Researcher: The target is the addiction module toxin RelE from Streptomyces, and the binder is a 63-residue minibinder.

Target sequence: MKGMVELYAVEAEPEVVSWMTGLIDRHHAHVDFAVGMLAEQVETLRGPYCKHLGGKTWELRFNLGTQAHRVSYWVAPGKRIVLLTHFRKTKMNEKAEVARAIAAQAACEARHAGEATHEYSRATKKGE

Starting design: MLTLRERILQLAEENGVSPEIAMFLYAYIKVVARIKGEDSDENIIREFKKALKIYKKYMPENQ

Here is the predicted structure of the unmutated complex.
């Protein structure tokens, strides 16, 4: 049974990794579940759990305790989901966070395009 | 002889955790292990087992 090539891989930008290392265990587990659900259902997921922000940028939505959290992402070539930014929703001024997420997606895509054309794949190998 | 990735997926299956969640936990653990300079396969497996235990403890058992 070989299912490894059929799975969506999840990658996370440094901002998201840094945020996650500060979570208590219960909250970390909840994020793991939300991201797992996204990866399992990325092609069909709609409604309250994800929102299209613009272009190729999407937003995963979930609560940690009573607080609303948002993680932006995009579906990159090669069945990859890249988590881009995180913020805690506290006020109506989400426009700045949406703009930041869209810029992060564009920057991420530009790096991947450059890496796909030469040996940068060694710098992104496991264990780097 | 299983690769590290295959060992991760096997552990997830034995624990009733989807391969998607397992791959995310694995990706996260690899990044953290690299930062700490403790990225041997044995250490990654140890950390993954701890992560599975924590995940199962705090997520509903029947999901």
């Amino acid at each position: 049974m070989k299912g490894m090539v059929e799975l969506y891989a999840v990658e996370a930008e440094p901002e998201v990794v840094s945020w996650m290392t500060g979570l208590i265990d219960r909250h970390h587990a909840h994020v793991d579940f939300a991201v797992g659900m996204l990866a399992e259902q990325v092609e069909t997921l709609r409604g309250p759990y994800c929102k299209h922000l613009g272009g190729k940028t999407w937003e995963l939505r979930f609560n940690l305790g009573t607080q609303a959290h948002r993680v932006s992402y995009w579906v990159a070539p090669g069945k990859r989901i890249v988590l881009l930014t995180h913020f805690r929703k506290t006020k109506m001024n989400e426009k700045a966070e949406v703009a930041r997420a869209i810029a992060a997606q564009a920057a991420c895509e530009a790096r991947h395009a450059g890496e796909a054309t030469h040996e940068y794949s060694r710098a992104t190998k496991k264990g780097e | 002889m299983l690769t590290l990735r295959e060992r991760i997926l096997q552990l997830a299956e034995e624990n009733g955790v989807s391969p998607e969640i397992a791959m995310f936990l694995y990706a996260y653990i690899k990044v953290v292990a690299r930062i700490k300079g403790e990225d041997s396969d044995e250490n990654i497996i140890r950390e993954f087992k701890k992560a599975l235990k924590i995940y199962k403890k705090y997520m509903p058992e029947n999901q």

How does the binder sit?

Modeller: The structures and the effects of substitutions are all computed predictions, not measurements. The binder's second helix lies against a mostly helical target surface. Binder F24 sits among target V10, M20, D32, V35 and L83, with binder E20, I21, L25, Y28 and V31 making contacts on either side. The third helix and the following loop cover target D25, R26, A29, H30, D32 and F33.

Researcher: What does Y28H do in the second helix?

Modeller: It is expected to hurt badly. Tyrosine rests against target M20, T21 and H28 and hydrogen-bonds to the T21 backbone. The smaller histidine may not span that patch, though this candidate cannot be placed reliably.

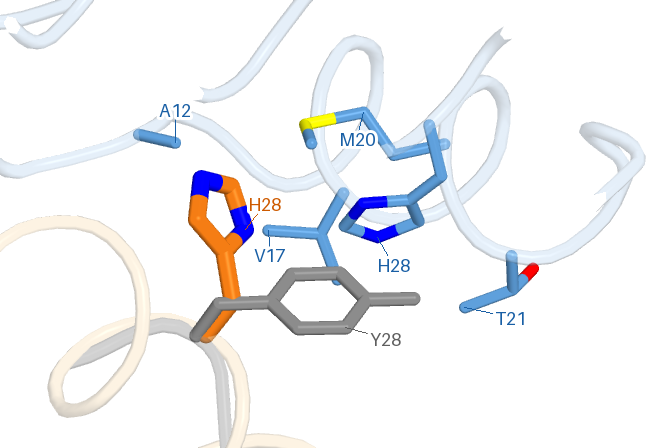
Y28H overlaid on the earlier pose near target M20, T21 and H28, with the old side chain gray, the new one orange and target residues blue. Each close-up shows one of several predicted models, with close polar atoms joined by dashes; the text goes by what most predictions agree on, which may be fewer bonds.

Researcher: And K30Q, in the same helix?

Modeller: That is also expected to hurt greatly. The lysine has no consistent target contact and the candidate's placement is uncertain, so contacts don't explain it.

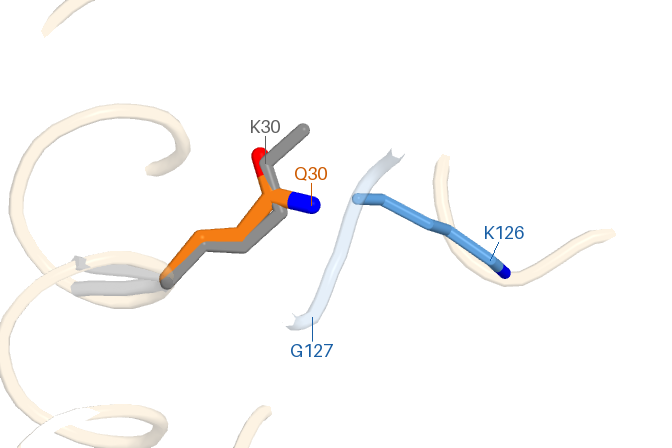
K30Q overlaid on the earlier pose, with target K126 and G127.

Researcher: What about F24N?

Modeller: Asparagine is expected to hurt severely. No dependable binding arrangement emerges, plausibly because a small polar amide cannot replace a ring nestled among hydrophobic target V10, M20, V35 and L83.

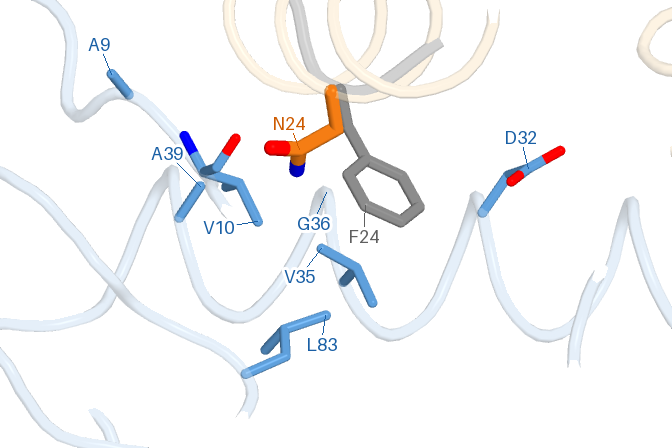
F24N overlaid on the earlier pose, with target V10, D32, V35 and L83.

Researcher: How does E20Y fare?

Modeller: It is expected to help, and this candidate becomes the parent, the design that subsequent substitutions build on. Both side chains touch target L7, G36, A39 and E40, but glutamate puts a negative charge beside E40. Tyrosine probably relieves that repulsion while covering the nonpolar patch with its ring.

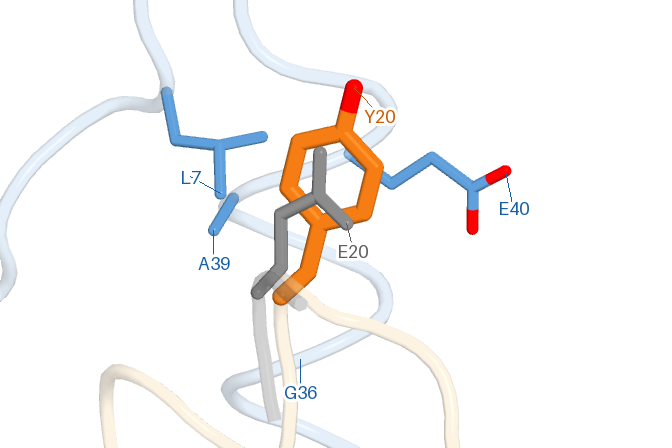
E20Y with target L7, G36, A39 and E40.

Researcher: And V31I, further along the helix?

Modeller: Little change is expected, so valine stays. Either residue meets target V17, and the extra carbon finds no new partner.

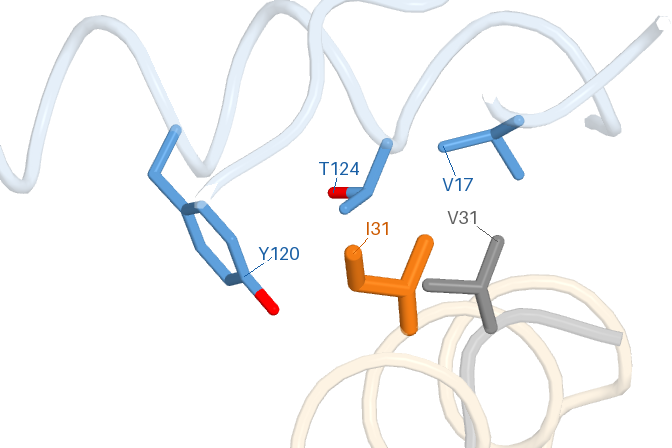
V31I with target V17, Y120 and T124.

Researcher: What happens with L25R?

Modeller: Arginine is expected to help, and it joins Y20 in the parent. Leucine lay against target D32 with nothing to offer its charge. Arginine forms a salt bridge there and reaches target H28, a likely source of the gain. Binder I21 also comes against target D32, and binder Y55 hydrogen-bonds to it.

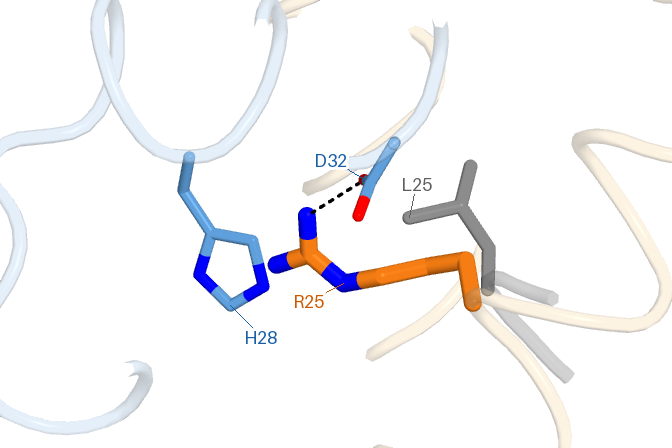
L25R with target H28 and D32.

Researcher: What does Y20M do to that parent?

Modeller: It is expected to hurt. Methionine touches the same target residues, L7, G36, A39 and E40, but the binder shifts. A flexible chain may seat less well there than a flat ring.

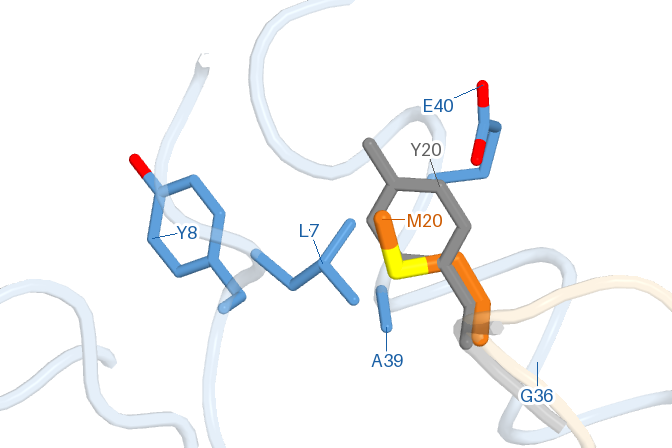
Y20M with target L7, G36, A39 and E40.

Researcher: How about I35R, late in the second helix?

Modeller: It should make little difference. Arginine reaches target V17, where isoleucine had no lasting contact, but the substitution is not carried forward.

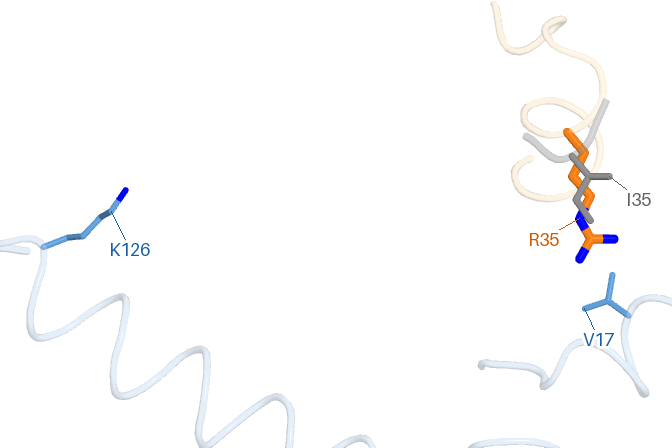
I35R with target V17 and K126.

Researcher: And I21V?

Modeller: This candidate is expected to be level with the parent, which keeps isoleucine. Valine holds on to target D32 but loses target F33, and binder Y55 loses its hydrogen bond to D32. Both lost contacts appear dispensable here.

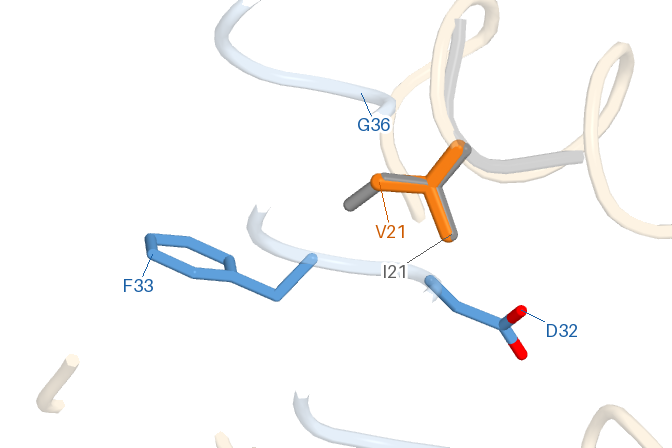
I21V with target D32, F33 and G36.

Researcher: What comes of I35F?

Modeller: No real change is expected. Like the isoleucine, which stays, the ring finds no regular partner on the target.

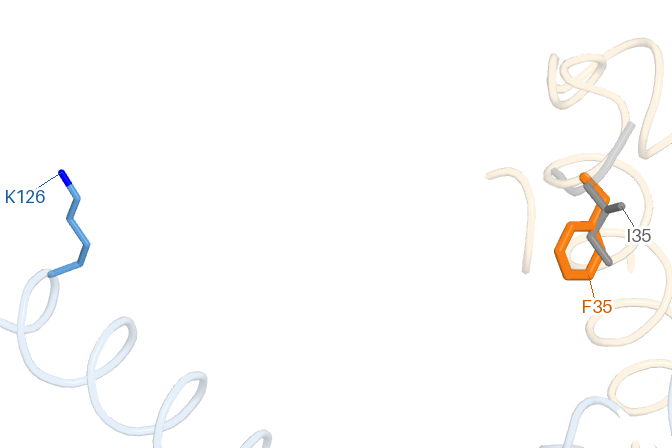
I35F with target K126.

Researcher: What about Y28I?

Modeller: That is expected to hurt. Isoleucine retains target M20 but gives up T21 and H28, suggesting that hydrophobicity without the ring's reach is insufficient. Binder R25 gains a hydrogen bond to target H28, while binder Y55 loses its bond to target D32.

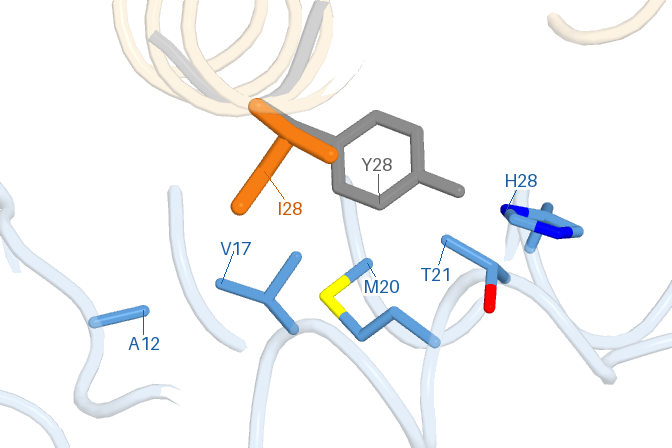
Y28I with target M20, T21 and H28.

Researcher: In the third helix, what does Y58W do?

Modeller: It is expected to be roughly neutral and is not kept. Tyrosine lies against target D25 and R26, whereas the larger tryptophan meets only R26.

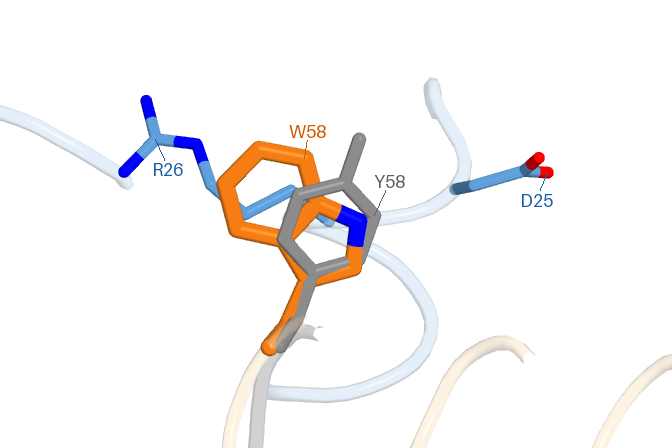
Y58W with target D25 and R26.

Researcher: And I35M?

Modeller: It is expected neither to help nor to hurt, so the parent stands. Methionine just grazes target V17, and the binder shifts. Binder F24 picks up target V31, and binder R25 and Y28 hydrogen-bond to target H28 and the T21 backbone, respectively. Meanwhile, binder Y55 loses its bond to target D32, and binder M59 leaves target F33.

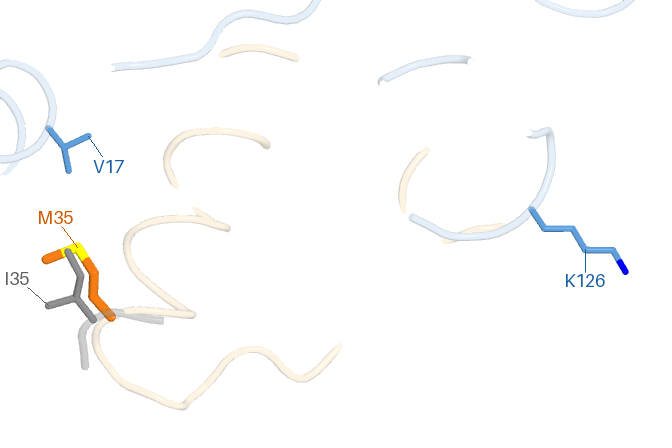
I35M with target V17 and K126.

Researcher: How does Y28N compare with the parent?

Modeller: It is expected to hurt a great deal. Where tyrosine lies against target M20, T21 and H28, asparagine only brushes M20, H28 and D32. Together with histidine and isoleucine, this points to a need for a large, mostly nonpolar ring.

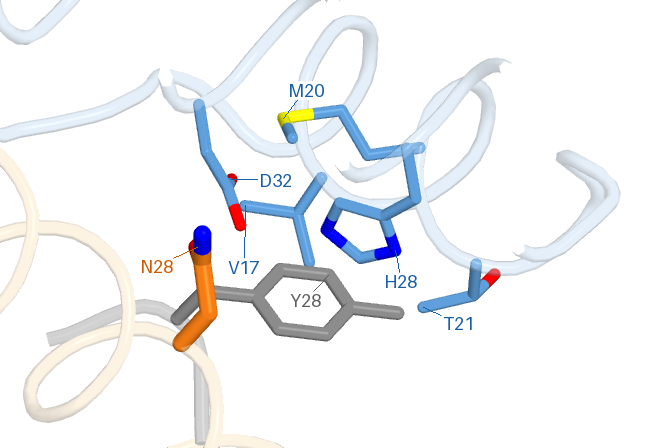
Y28N with target M20, T21, H28 and D32.

Researcher: What does F24N do now that the binder has Y20 and R25?

Modeller: It is still expected to hurt, though less sharply than in the starting design. Asparagine hydrogen-bonds to target D32 and touches V35, but abandons V10, M20 and L83. The improved parent may cushion the loss, yet the polar bond apparently cannot replace the hydrophobic packing.

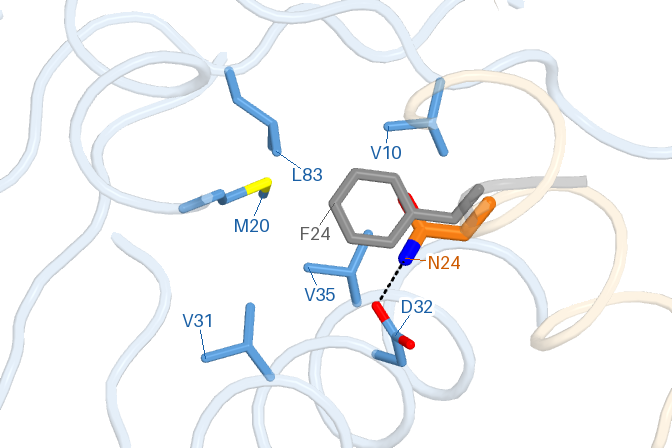
F24N with target V10, M20, D32, V35 and L83.

Researcher: And R25K?

Modeller: Lysine is expected to hurt. The salt bridge with target D32 survives, but the contact with target H28 goes, as does binder Y55's hydrogen bond to D32. Arginine's broad guanidinium group seems to offer more than charge alone.

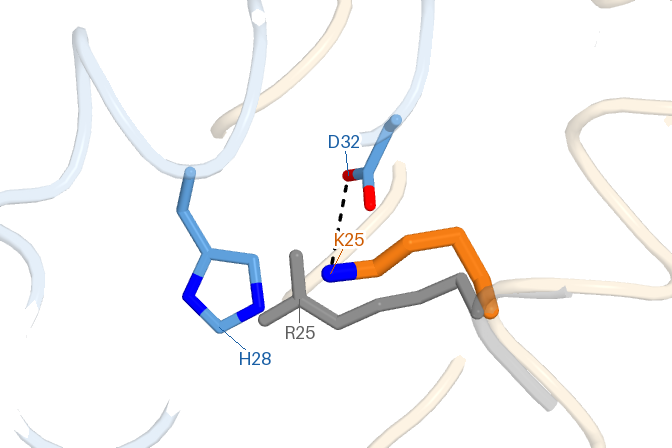
R25K with target H28 and D32.

Researcher: What happens with I35L?

Modeller: The expected result is much the same as the parent's, so isoleucine remains. Neither isomer settles against the target. Elsewhere, binder F24, R25 and Y28 gain the same contacts as with I35M, and binder Y55 again loses its hydrogen bond.

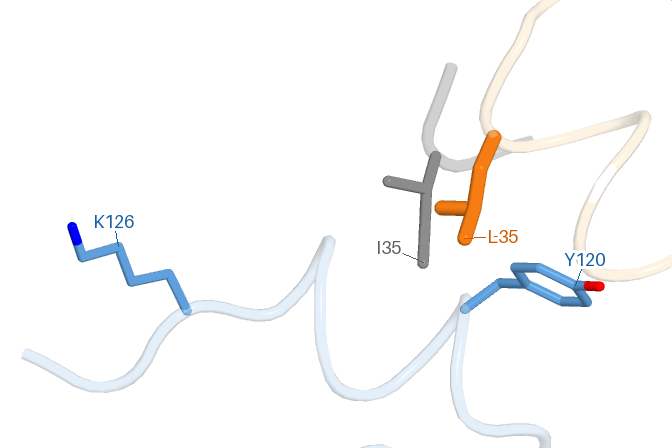
I35L with target Y120 and K126.

Researcher: How about Y20K?

Modeller: It is expected to hurt heavily. Lysine keeps tyrosine's neighbours, target L7, G36, A39 and E40, so contacts alone don't account for the drop. Perhaps a charge of either sign is unwelcome on this largely nonpolar patch, despite the nearby glutamate.

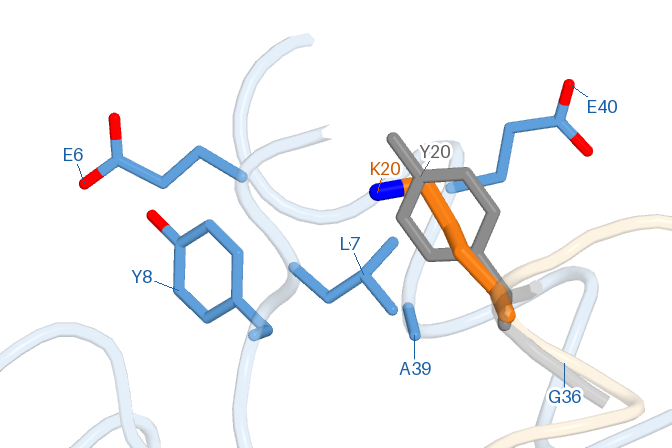
Y20K with target L7, G36, A39 and E40.

Researcher: And M59G, in the loop after the third helix?

Modeller: Glycine is expected to help, and it is carried forward. Methionine lay across target A29, H30 and F33, while glycine merely skims A29. However, binder P60 now meets target H30, and binder R25 and Y28 hydrogen-bond to target H28 and the T21 backbone, as binder Y55's bond to target D32 disappears. Those hydrogen-bond changes also occur in neutral candidates, so the likelier explanation is that glycine lets the loop settle differently.

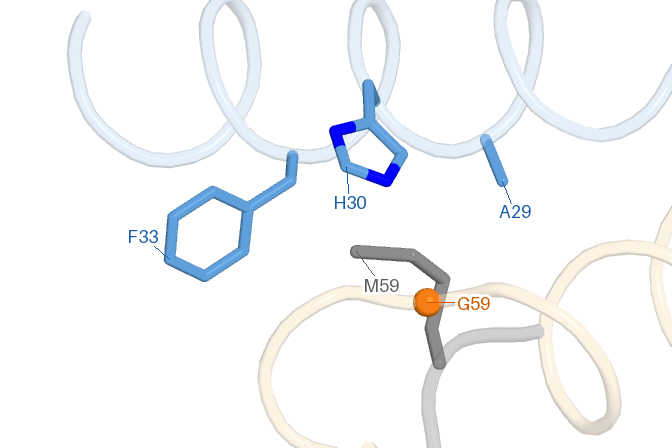
M59G with target A29, H30 and F33.

Researcher: Which candidate is best overall?

Modeller: The one combining E20Y, L25R and M59G. It is predicted to be far better than the start, with a confidently modelled interface.

Final design: MLTLRERILQLAEENGVSPYIAMFRYAYIKVVARIKGEDSDENIIREFKKALKIYKKYGPENQ

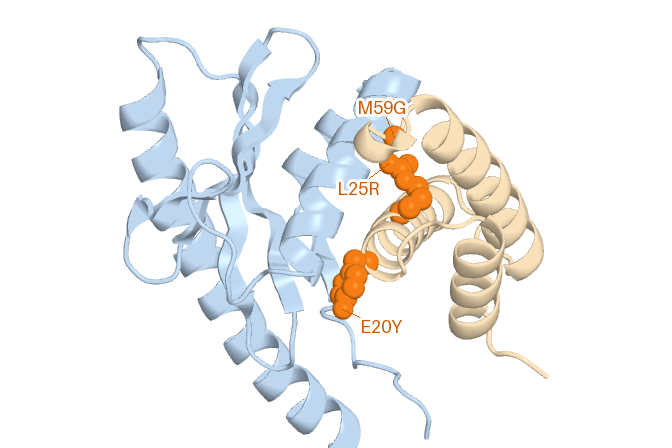
The final complex, with the target pale blue, the binder pale orange and the substitutions E20Y, L25R and M59G as orange spheres.

Researcher: What does this target want from a binder?

Modeller: The predictions favor three aromatic residues on the binder's second helix: Y20 over target L7, G36 and A39; F24 among target V10, M20, V35 and L83; and Y28 across target M20, T21 and H28. At binder position 25 they prefer arginine, engaging target D32 and H28, to lysine or leucine. Binder I54, Y55 and Y58 extend the interface, and glycine is favored over methionine at 59, with binder P60 and E61 lying against target F33.

They argue against charged residues or methionine at binder position 20, smaller side chains at 24 and 28, and glutamine in place of K30, although that effect is unexplained. They are largely indifferent to the conservative substitutions at 21, 31 and 58, and to every residue tried at 35.